# Mutating a Minibinder Against an HTH Crp-Type Domain-Containing Protein

The target is an HTH crp-type domain-containing protein, and the binder is a 74-residue minibinder.

Target sequence: MLGAWQGLYCFDAGRIGSGTARLARIRSGAFTEVPVPLTLHLAAADLTRCRFAISPLCQTHEALRMLRRPARHGYHRAWLRRLGRTLAGLDLSDLWLFVPRPGGYTPDFLGPPPDEPYPSIDDELARMRATDPELAREEMARSLACTPGLAASPQGRAALDDPARTVRRLADLTELAWHTLLARDWPRHRAVLAADIAHRSRQAADGGLDALLGGLHPAIGWTGRRLVLHRTGDHAEAQRPDGRGILLMPSVFAWPDVVSGFARPWQPTVIYPARGMGRLHSASAPRPAEALARLLGAQRAALLSDLTLPAATTELAARHGLAPSTVSSHLTALRTAGLLVSRRQGYFVLYERTALGDGLVAGG

Starting binder sequence: DDDDDEDEFISSLRSFLEILIKFLEKGGDPEDVKLFLRVADKQIKKYADSEKAEIIREIFENGRKEINKIAKKN

Here is the predicted structure of the unmutated complex.
Amino acid sequence: MLGAWQGLYCFDAGRIGSGTARLARIRSGAFTEVPVPLTLHLAAADLTRCRFAISPLCQTHEALRMLRRPARHGYHRAWLRRLGRTLAGLDLSDLWLFVPRPGGYTPDFLGPPPDEPYPSIDDELARMRATDPELAREEMARSLACTPGLAASPQGRAALDDPARTVRRLADLTELAWHTLLARDWPRHRAVLAADIAHRSRQAADGGLDALLGGLHPAIGWTGRRLVLHRTGDHAEAQRPDGRGILLMPSVFAWPDVVSGFARPWQPTVIYPARGMGRLHSASAPRPAEALARLLGAQRAALLSDLTLPAATTELAARHGLAPSTVSSHLTALRTAGLLVSRRQGYFVLYERTALGDGLVAGG
Amino acid sequence: DDDDDEDEFISSLRSFLEILIKFLEKGGDPEDVKLFLRVADKQIKKYADSEKAEIIREIFENGRKEINKIAKKN
């Protein structure tokens, strides 16, 4: 049984094609995708095996997912800017064959659920290198099948012809990614993840498993026997862990998504945004401008900030290099949100900030 | 002293609180929301002497309570 899915929300964020921006094909595929449910039917045996872990390997994998869609993950923009040239010099081309684009399957062996709650990266990489070559081949073949023609390409054929060698190469590249992206900052990341788990432990102590599971994330619903994950996918799905239990892993890279992987032989795993992740790249309170961009999106935040004086749609479109229809849509959304008002003045409709709009831009 | 300004602020406040709630419902960080609630509270002070001050305060406090429930649940 093959089961994995990607937690991805479709978005209309910033300009496509600016560096590591989202793929234009997905946006031009013309949908604002509503998440579809994955339902896990938990038996009593599964509930007694509900556990947390902090996995350096899984966090590396989630950081790689984030790099494919950096505009969606606004909490990390400052971090990405600091990494700039380092990212440009990082050749992970063989790894990118298997790290998802939206809607694609990533092999589970690249970040398997840990057996221990707090494994070292070295232990996890050793476990990855020991992956059964036939299991690796099956997962790689499924992943390559997500992109037409990729399995038949020279790179795809080479990977499938020697799965054991490919696993070792992917582990080497993952180790490189770990050292490049996370190792320096790991103590800070681990502290955020540990604090989230401590918070969840207090929830369970105060209100039992219902409080814990019901409080993980708004996209996760709990009914006492069913765990419902609202994630991006092809179709609604239901599964039974059948005594394998559930692993819960906080992540600093998942927001705004919840990620799940349930393919046998792996333990069903839920990856959710860690509490406190917004402060990861700052020693102080959230910066108002960055918080505003997270709340509204980059283009809407920029338009709101630019409205120091009342302005018309065409004027703002010219200043921001955007189509007038795009600016009109953003201005309507900002007005609906209570941050702008519009007034007709002669032949023009002028937009201006409300008192709340002014307050948000000033950072309070 | 124009009643339209107070009514516009009330409408803006309701809409803004809904945006904050939706942000939290999508898993947004409660610390960002606390920042924005402080901004709203500061703007509310401009209406402390208004005939509508009690209504404005009630709207804000009801929104804040709902926000706190969602943040605590998460």
């Amino acid at each position: 049984m093959l089961g994995a899915w990607q937690g991805l929300y479709c978005f209309d964020a910033g300009r496509i094609g600016s560096g590591t921006a989202r793929l234009a094909r997905i946006r031009s595929g013309a949908f604002t995708e509503v998440p579809v449910p994955l339902t896990l039917h938990l038996a009593a045996a599964d509930l007694t095996r509900c556990r947390f872990a902090i996995s350096p390997l899984c966090q590396t994998h989630e950081a790689l997912r984030m790099l494919r869609r950096p505009a969606r993950h606004g909490y990390h923009r400052a971090w990405l800017r600091r990494l700039g040239r380092t990212l440009a010099g990082l050749d992970l081309s063989d790894l990118w064959l298997f790290v998802p684009r939206p809607g694609g399957y990533t092999p589970d062996f690249l970040g398997p659920p840990p057996d221990e709650p707090y494994p070292s990266i070295d232990d996890e990489l050793a476990r990855m290198r020991a992956t059964d070559p036939e299991l690796a081949r099956e997962e790689m073949a499924r992943s390559l099948a997500c992109t037409p023609g990729l399995a038949a390409s020279p790179q795809g054929r080479a990977a499938l012809d020697d799965p054991a060698r490919t696993v070792r190469r992917l582990a080497d590249l993952t180790e490189l990614a770990w050292h490049t992206l996370l190792a320096r900052d790991w103590p800070r990341h681990r502290a955020v993840l540990a604090a989230d788990i401590a918070h969840r432990s207090r929830q369970a102590a105060d209100g039992g498993l219902d409080a814990l599971l019901g409080g993980l994330h708004p996209a996760i619903g709990w009914t006492g026997r069913r765990l419902v994950l609202h994630r991006t996918g092809d179709h609604a799905e239901a599964q039974r862990p059948d005594g394998r239990g559930i692993l819960l892993m906080p992540s600093v890279f998942a927001w705004p998504d919840v990620v799940s992987g349930f393919a046998r032989p792996w333990q069903p795993t839920v990856i959710y945004p860690a509490r406190g992740m917004g402060r990861l790249h700052s020693a102080s309170a959230p910066r108002p401008a960055e918080a505003l961009a997270r709340l509204l999106g980059a283009q809407r935040a920029a338009l709101l900030s630019d409205l120091t004086l009342p302005a018309a749609t065409t004027e703002l479109a010219a200043r921001h290099g955007l189509a007038p229809s795009t600016v009109s849509s953003h201005l309507t959304a900002l007005r609906t949100a209570g941050l702008l008002v519009s007034r007709r003045q002669g032949y023009f409709v002028l937009y201006e900030r409300t008192a709340l709009g002014d307050g948000l831009v000033a950072g309070g | 002293d124009d009643d339209d300004d107070e009514d516009e602020f009330i409408s803006s406040l309701r809409s803004f609180l809904e945006i904050l709630i939706k942000f939290l419902e999508k898993g947004g960080d409660p610390e960002d929301v606390k920042l924005f609630l402080r901004v709203a509270d500061k703007q509310i002070k401009k209406y402390a002497d208004s005939e509508k001050a009690e209504i404005i305060r009630e709207i804000f406090e009801n929104g804040r309570k709902e926000i706190n429930k969602i943040a605590k649940k998460n």

Every structure and every outcome below was computed by a prediction model rather than measured at the bench, so whether any of these designs really binds is unknown.

## First contacts along helices 1 and 2

The first mutant carried L35K, on the binder's helix 2. The mutation was predicted to make the binder bind the target far worse. In the starting design, the first reference, L35 rested against the target's P288. With K35 the model no longer settled on a reliable placement. A likely reason is that a charged lysine is a poor substitute for a greasy side chain beside a proline. The reference stayed as it was.

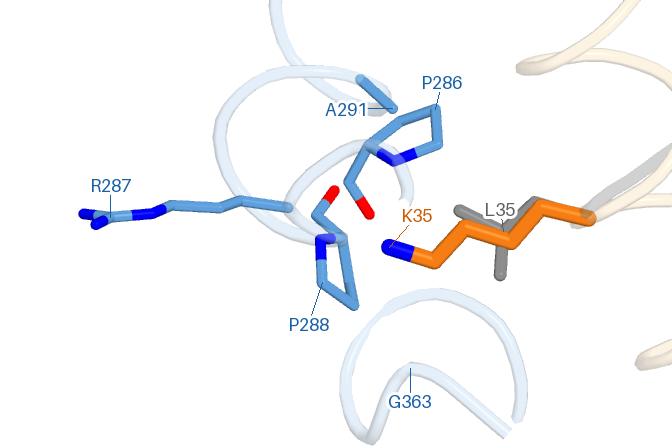
The L35K mutation near target residues P286, P288 and A291, with the old side chain in gray, the new one in orange and the target in blue. The close-ups each come from a single predicted structure, whose polar contacts are dashed; only those that persist from model to model count as bonds in the text.

Next came F16Y, on helix 1. Were the binder to take on this mutation, the predicted result would be a large loss of binding. F16 sat among three target leucines and isoleucine-like neighbors in character: L339, L356 and L360. Y16 gave no dependable pose. Tyrosine is phenylalanine plus a hydroxyl, so the probable problem was a polar group placed in a greasy pocket. The reference was kept.

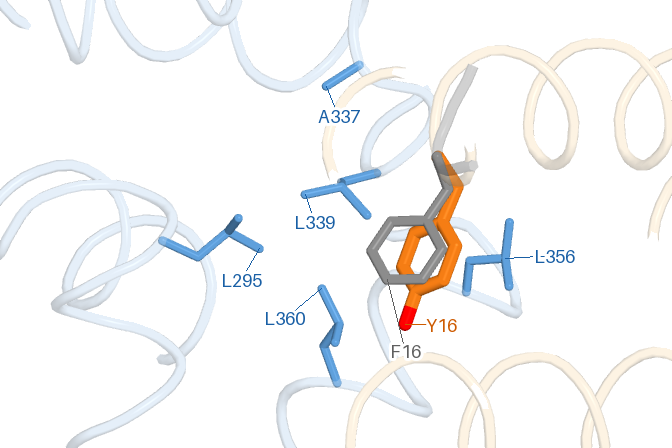
The F16Y mutation beside target residues L339, L356 and L360.

The following mutant joined S12A on helix 1 to I44E on helix 2. Scored against the target, the pair showed a predicted loss in affinity. Yet A12 still touched the target's G338, as S12 had, and position 44 had no steady contact with the target before or after. The contacts therefore don't explain the result, and the loss can't be assigned to either mutation. The reference did not change.

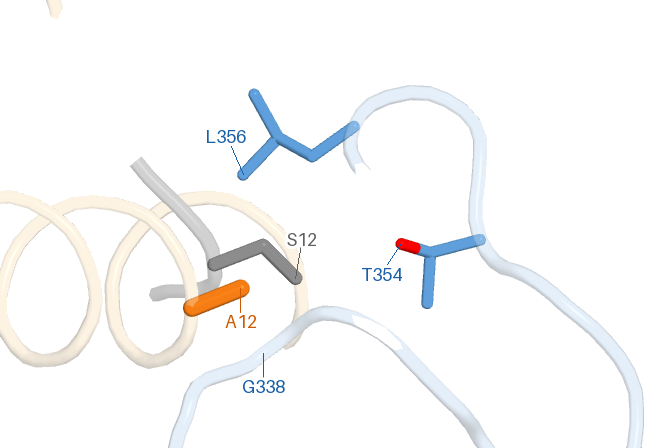
The S12A mutation near target residues G338, T354 and L356.

S15Y changed another helix 1 serine. It was predicted to make the binder bind far worse. The side chain of S15 had hydrogen-bonded to the backbone of the target's T336 and rested on A337. With Y15 no trustworthy pose emerged. Tyrosine can also hydrogen-bond, so its much greater bulk is the likelier difficulty. The mutation was not carried forward.

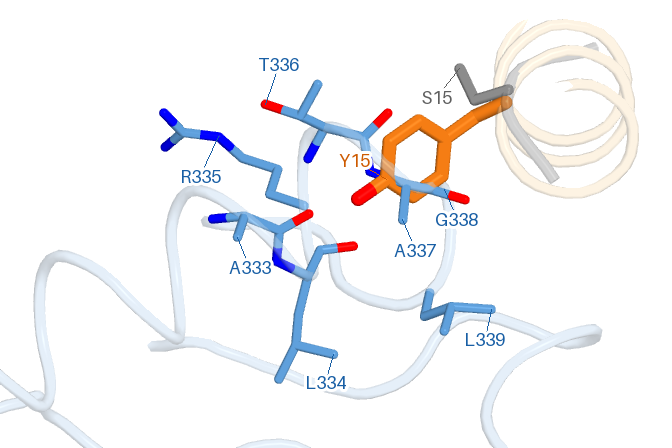
The S15Y mutation near target residues T336, A337 and G338.

## The middle of helix 2

Position 35 came up again, this time as L35Y. Were the binder to take on this mutation, the predicted result would be an improvement in binding. Y35 reached the target's P286 and A291, where L35 had met P288. Elsewhere, L13 gained a contact with L356 and Q43 one with G359, while D32 lost its contact with A291. An aromatic ring probably suits this proline-and-alanine surface, and its hydroxyl did no evident harm. L35Y became part of the new reference.

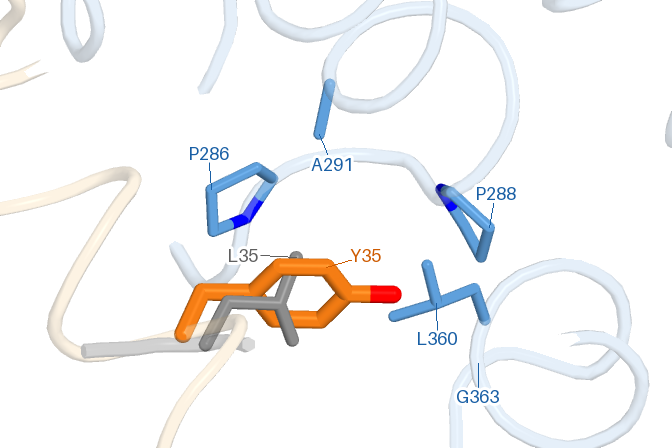
The L35Y mutation near target residues P286, P288 and A291.

One turn further along helix 2, the next mutant carried V39T. Scored against the target, it showed a large predicted loss in affinity. V39 had touched G359, L360 and G364. T39 kept the first two but lost G364, and the distant salt bridge between the binder's E8 and the target's R343 also disappeared. Valine and threonine are close in size, so the added polarity is the likelier cause. The reference remained the L35Y design.

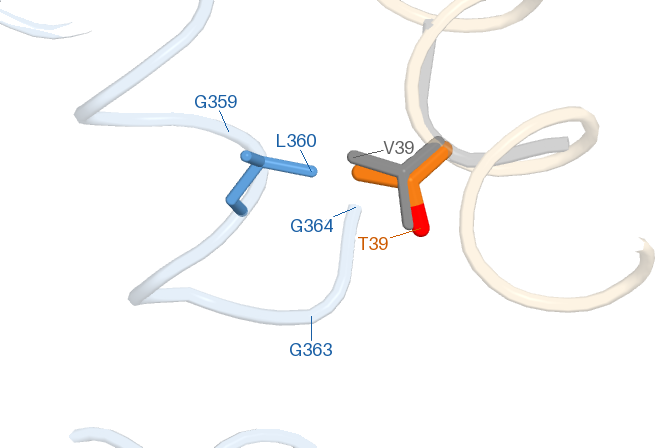
The V39T mutation near target residues G359, L360 and G364.

V39L tested a larger greasy side chain at the same place. It was predicted to make the binder bind the target about as well as before. L39 kept L360 and met G363 in place of G359 and G364, while nearby K42 lost its contact with G364. Retaining a hydrophobic side chain may be what preserved the predicted binding. With no gain, the reference was left alone.

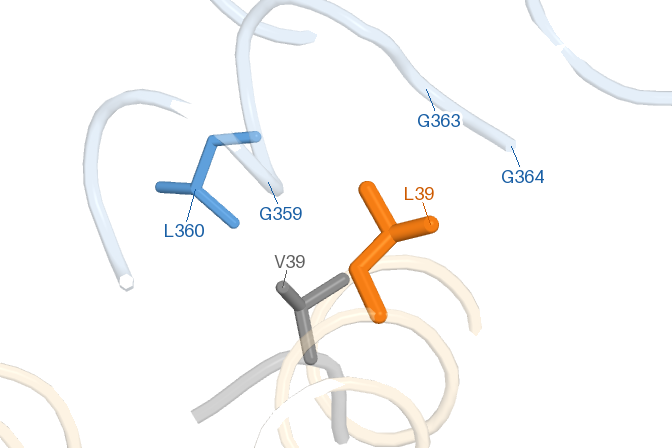
The V39L mutation near target residues G359, L360, G363 and G364.

At the neighboring position, the mutation was F36I. Were the binder to take it on, the predicted result would be a large loss of binding. F36 had spanned A291, L292, L295 and L360 on the target; I36 held only L295. V39 picked up G363, but E8 lost V341, and L13 and Q43 both lost L356. Isoleucine is greasy too, but smaller and not aromatic, so it probably filled the site less completely. The reference stood.

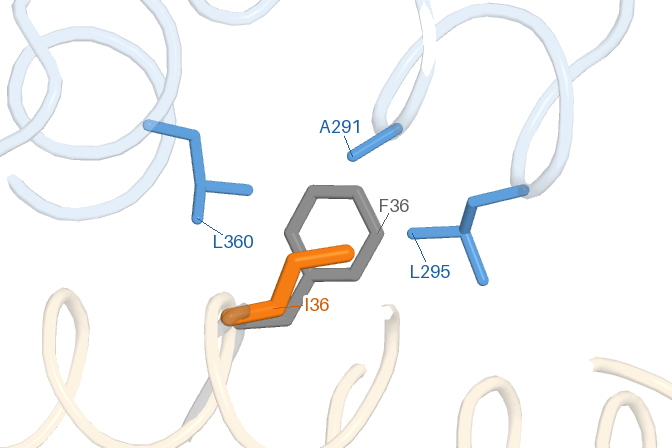
The F36I mutation near target residues A291, L295 and L360.

## The start of helix 1, and its partners on helix 2

E8L replaced an acidic residue near the start of helix 1. Scored against the target, it showed essentially no predicted change in affinity. E8 had touched V341 and formed a salt bridge with R343; L8 kept V341 and gave up the salt bridge. A better greasy match to the valine may have offset the lost charge pairing. The reference was unchanged.

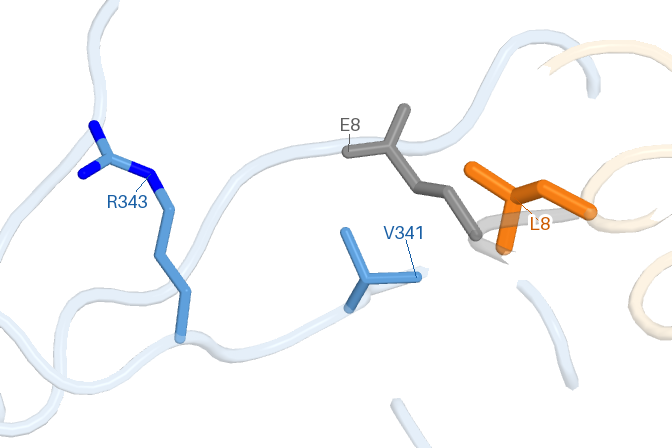
The E8L mutation near target residues V341 and R343.

The next mutant combined S12N with F36A. Together they were predicted to make the binder bind worse. N12 still touched G338 but lost the side-chain hydrogen bond that S12 had made to that residue's backbone. A36 only grazed L295 and L360. The binder also shifted: Y35 gained a side-chain hydrogen bond to the backbone of L360, while E8 lost its salt bridge with R343. Trimming F36 removed much greasy surface, a plausible contributor, but the two effects can't be separated. The reference was retained.

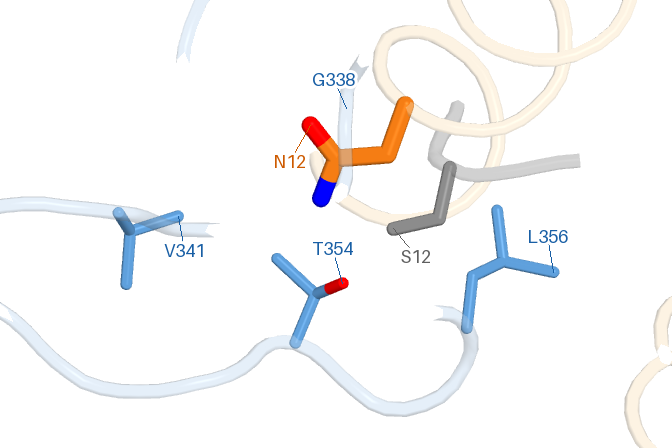
The S12N mutation near target residues G338, T354 and L356.

S12F was then paired with Y35D. Were the binder to take on both, the predicted result would be a large loss of binding. No credible pose was found for either new residue. F12 was far bulkier than the serine beside G338, and D35 put a negative charge where Y35 had met P286 and A291. Either could have been responsible. Neither mutation was kept.

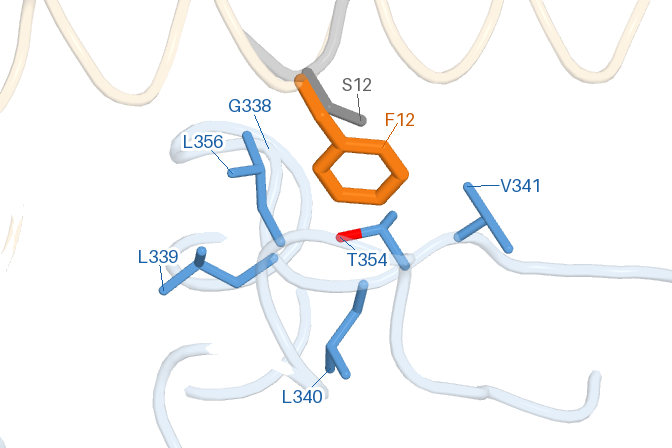
The S12F mutation near target residues G338, V341 and T354.

## The later turns of helix 2

Another pair joined Y35K to Q43V, both on helix 2. Scored against the target, it showed a large predicted loss in affinity. Y35 had met P286 and A291, and Q43 had met L356 and G359; the model could not place the mutant reliably. Lysine at 35 had failed in the same way on its own, from the leucine background, so it is a reasonable suspect, but the share due to Q43V remains unknown. The reference held.

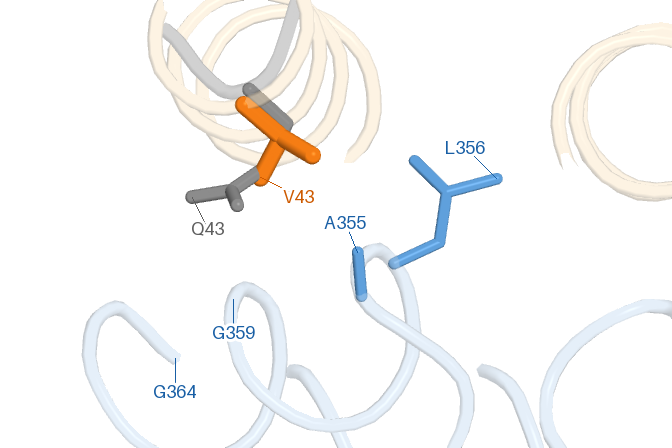
The Q43V mutation near target residues A355, L356 and G359.

A40F put a large ring at a small helix 2 position. It was predicted to make the binder bind worse. A40 had only brushed L356, and F40 made a fuller contact with it. The backbone of K26 also gained a hydrogen bond to H217. Against that, E8 lost both V341 and R343, and F9 lost A355. The extra bulk may have disturbed the fit elsewhere. The reference again stayed put.

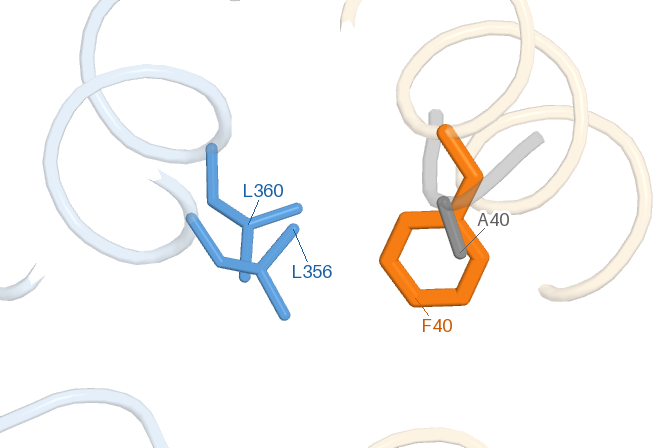
The A40F mutation near target residues L356 and L360.

## Helix 1 facing the target's leucines and glycine

S12Q returned to position 12, alone this time. Were the binder to take it on, the predicted result would be an improvement in binding. Q12 lost the serine's hydrogen bond to G338 but touched both G338 and T354. The distant changes matched those seen with A40F: K26 gained H217, E8 lost V341 and R343, and F9 lost A355. Those shared changes therefore can't account for the gain by themselves. The longer polar side chain's reach to T354 is a plausible reason. S12Q joined L35Y in the new reference.

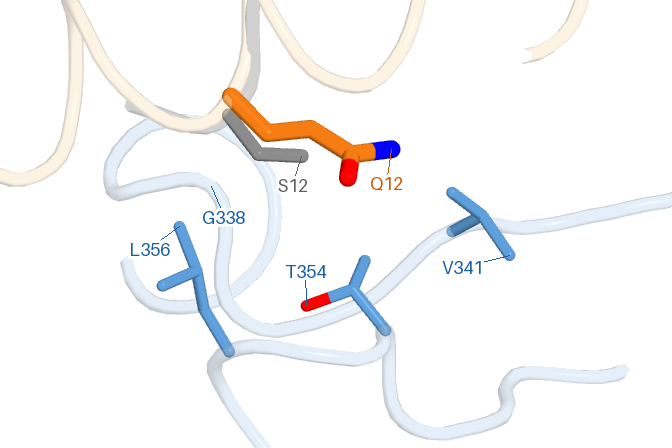
The S12Q mutation near target residues G338, T354 and L356.

The next mutant combined I19F on helix 1 with D41W on helix 2. Scored against the target, the pair showed a predicted gain in affinity. F19 kept I19's contacts with L295 and A337 and added L296, as a larger greasy ring might. W41, like D41, had no steady target contact. The binder shifted as well: P30 met R275 and N74 met H199, while S15 lost its hydrogen bond to T336. I19F has the clearer contact story, but D41W can't be ruled out as a contributor. Both entered the reference.

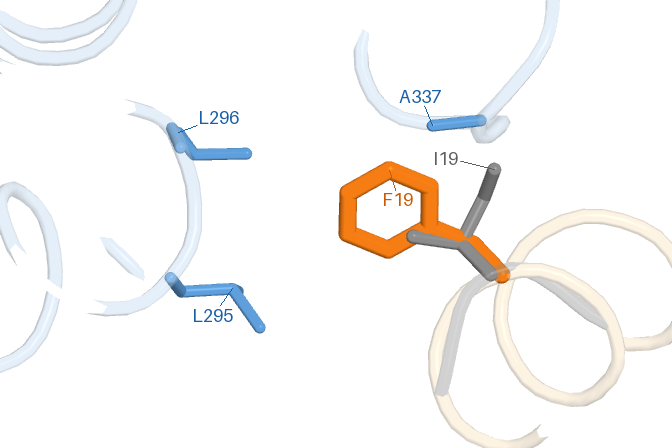
The I19F mutation near target residues L295, L296 and A337.

That last reference was the best design overall, carrying L35Y, S12Q, I19F and D41W, with a large predicted improvement over the start.

Final binder sequence: DDDDDEDEFISQLRSFLEFLIKFLEKGGDPEDVKYFLRVAWKQIKKYADSEKAEIIREIFENGRKEINKIAKKN

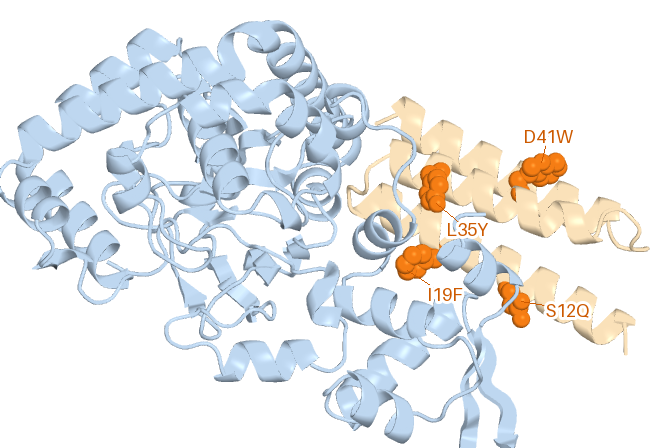
The whole final complex, with the target in pale blue, the binder in pale orange and the mutated side chains as orange spheres.

## What this target wants from a binder

The predictions favor a greasy, largely aromatic core. On the binder's helix 1, F16 should stay phenylalanine against L339, L356 and L360, since even one added hydroxyl was costly. Phenylalanine also looks favorable at 19, against L295, L296 and A337, though it was tested only alongside D41W. On helix 2, F36 should keep its large ring; isoleucine fared far worse, and alanine fared worse in a combined mutant. Position 39 accepts valine or leucine, but not threonine.

Position 35 favors tyrosine near P286 and A291. Lysine is best avoided there, and aspartate is suspect, though it was tried only with S12F. At position 12, the predictions favor glutamine, long and polar, touching G338 and T354. Alanine, asparagine and phenylalanine appeared only in losing pairs, so their own effects are unsettled.

Small side chains are the safer choice at 15 and 40, where large aromatic ones lowered predicted binding. Position 8 is more tolerant: glutamate and leucine came out about equal, so its salt bridge with R343 seems dispensable. At the edge of the final interface, E31 and D32 pair with the target's R279 and R294. Neither was mutated, but opposite charges make them sensible to keep.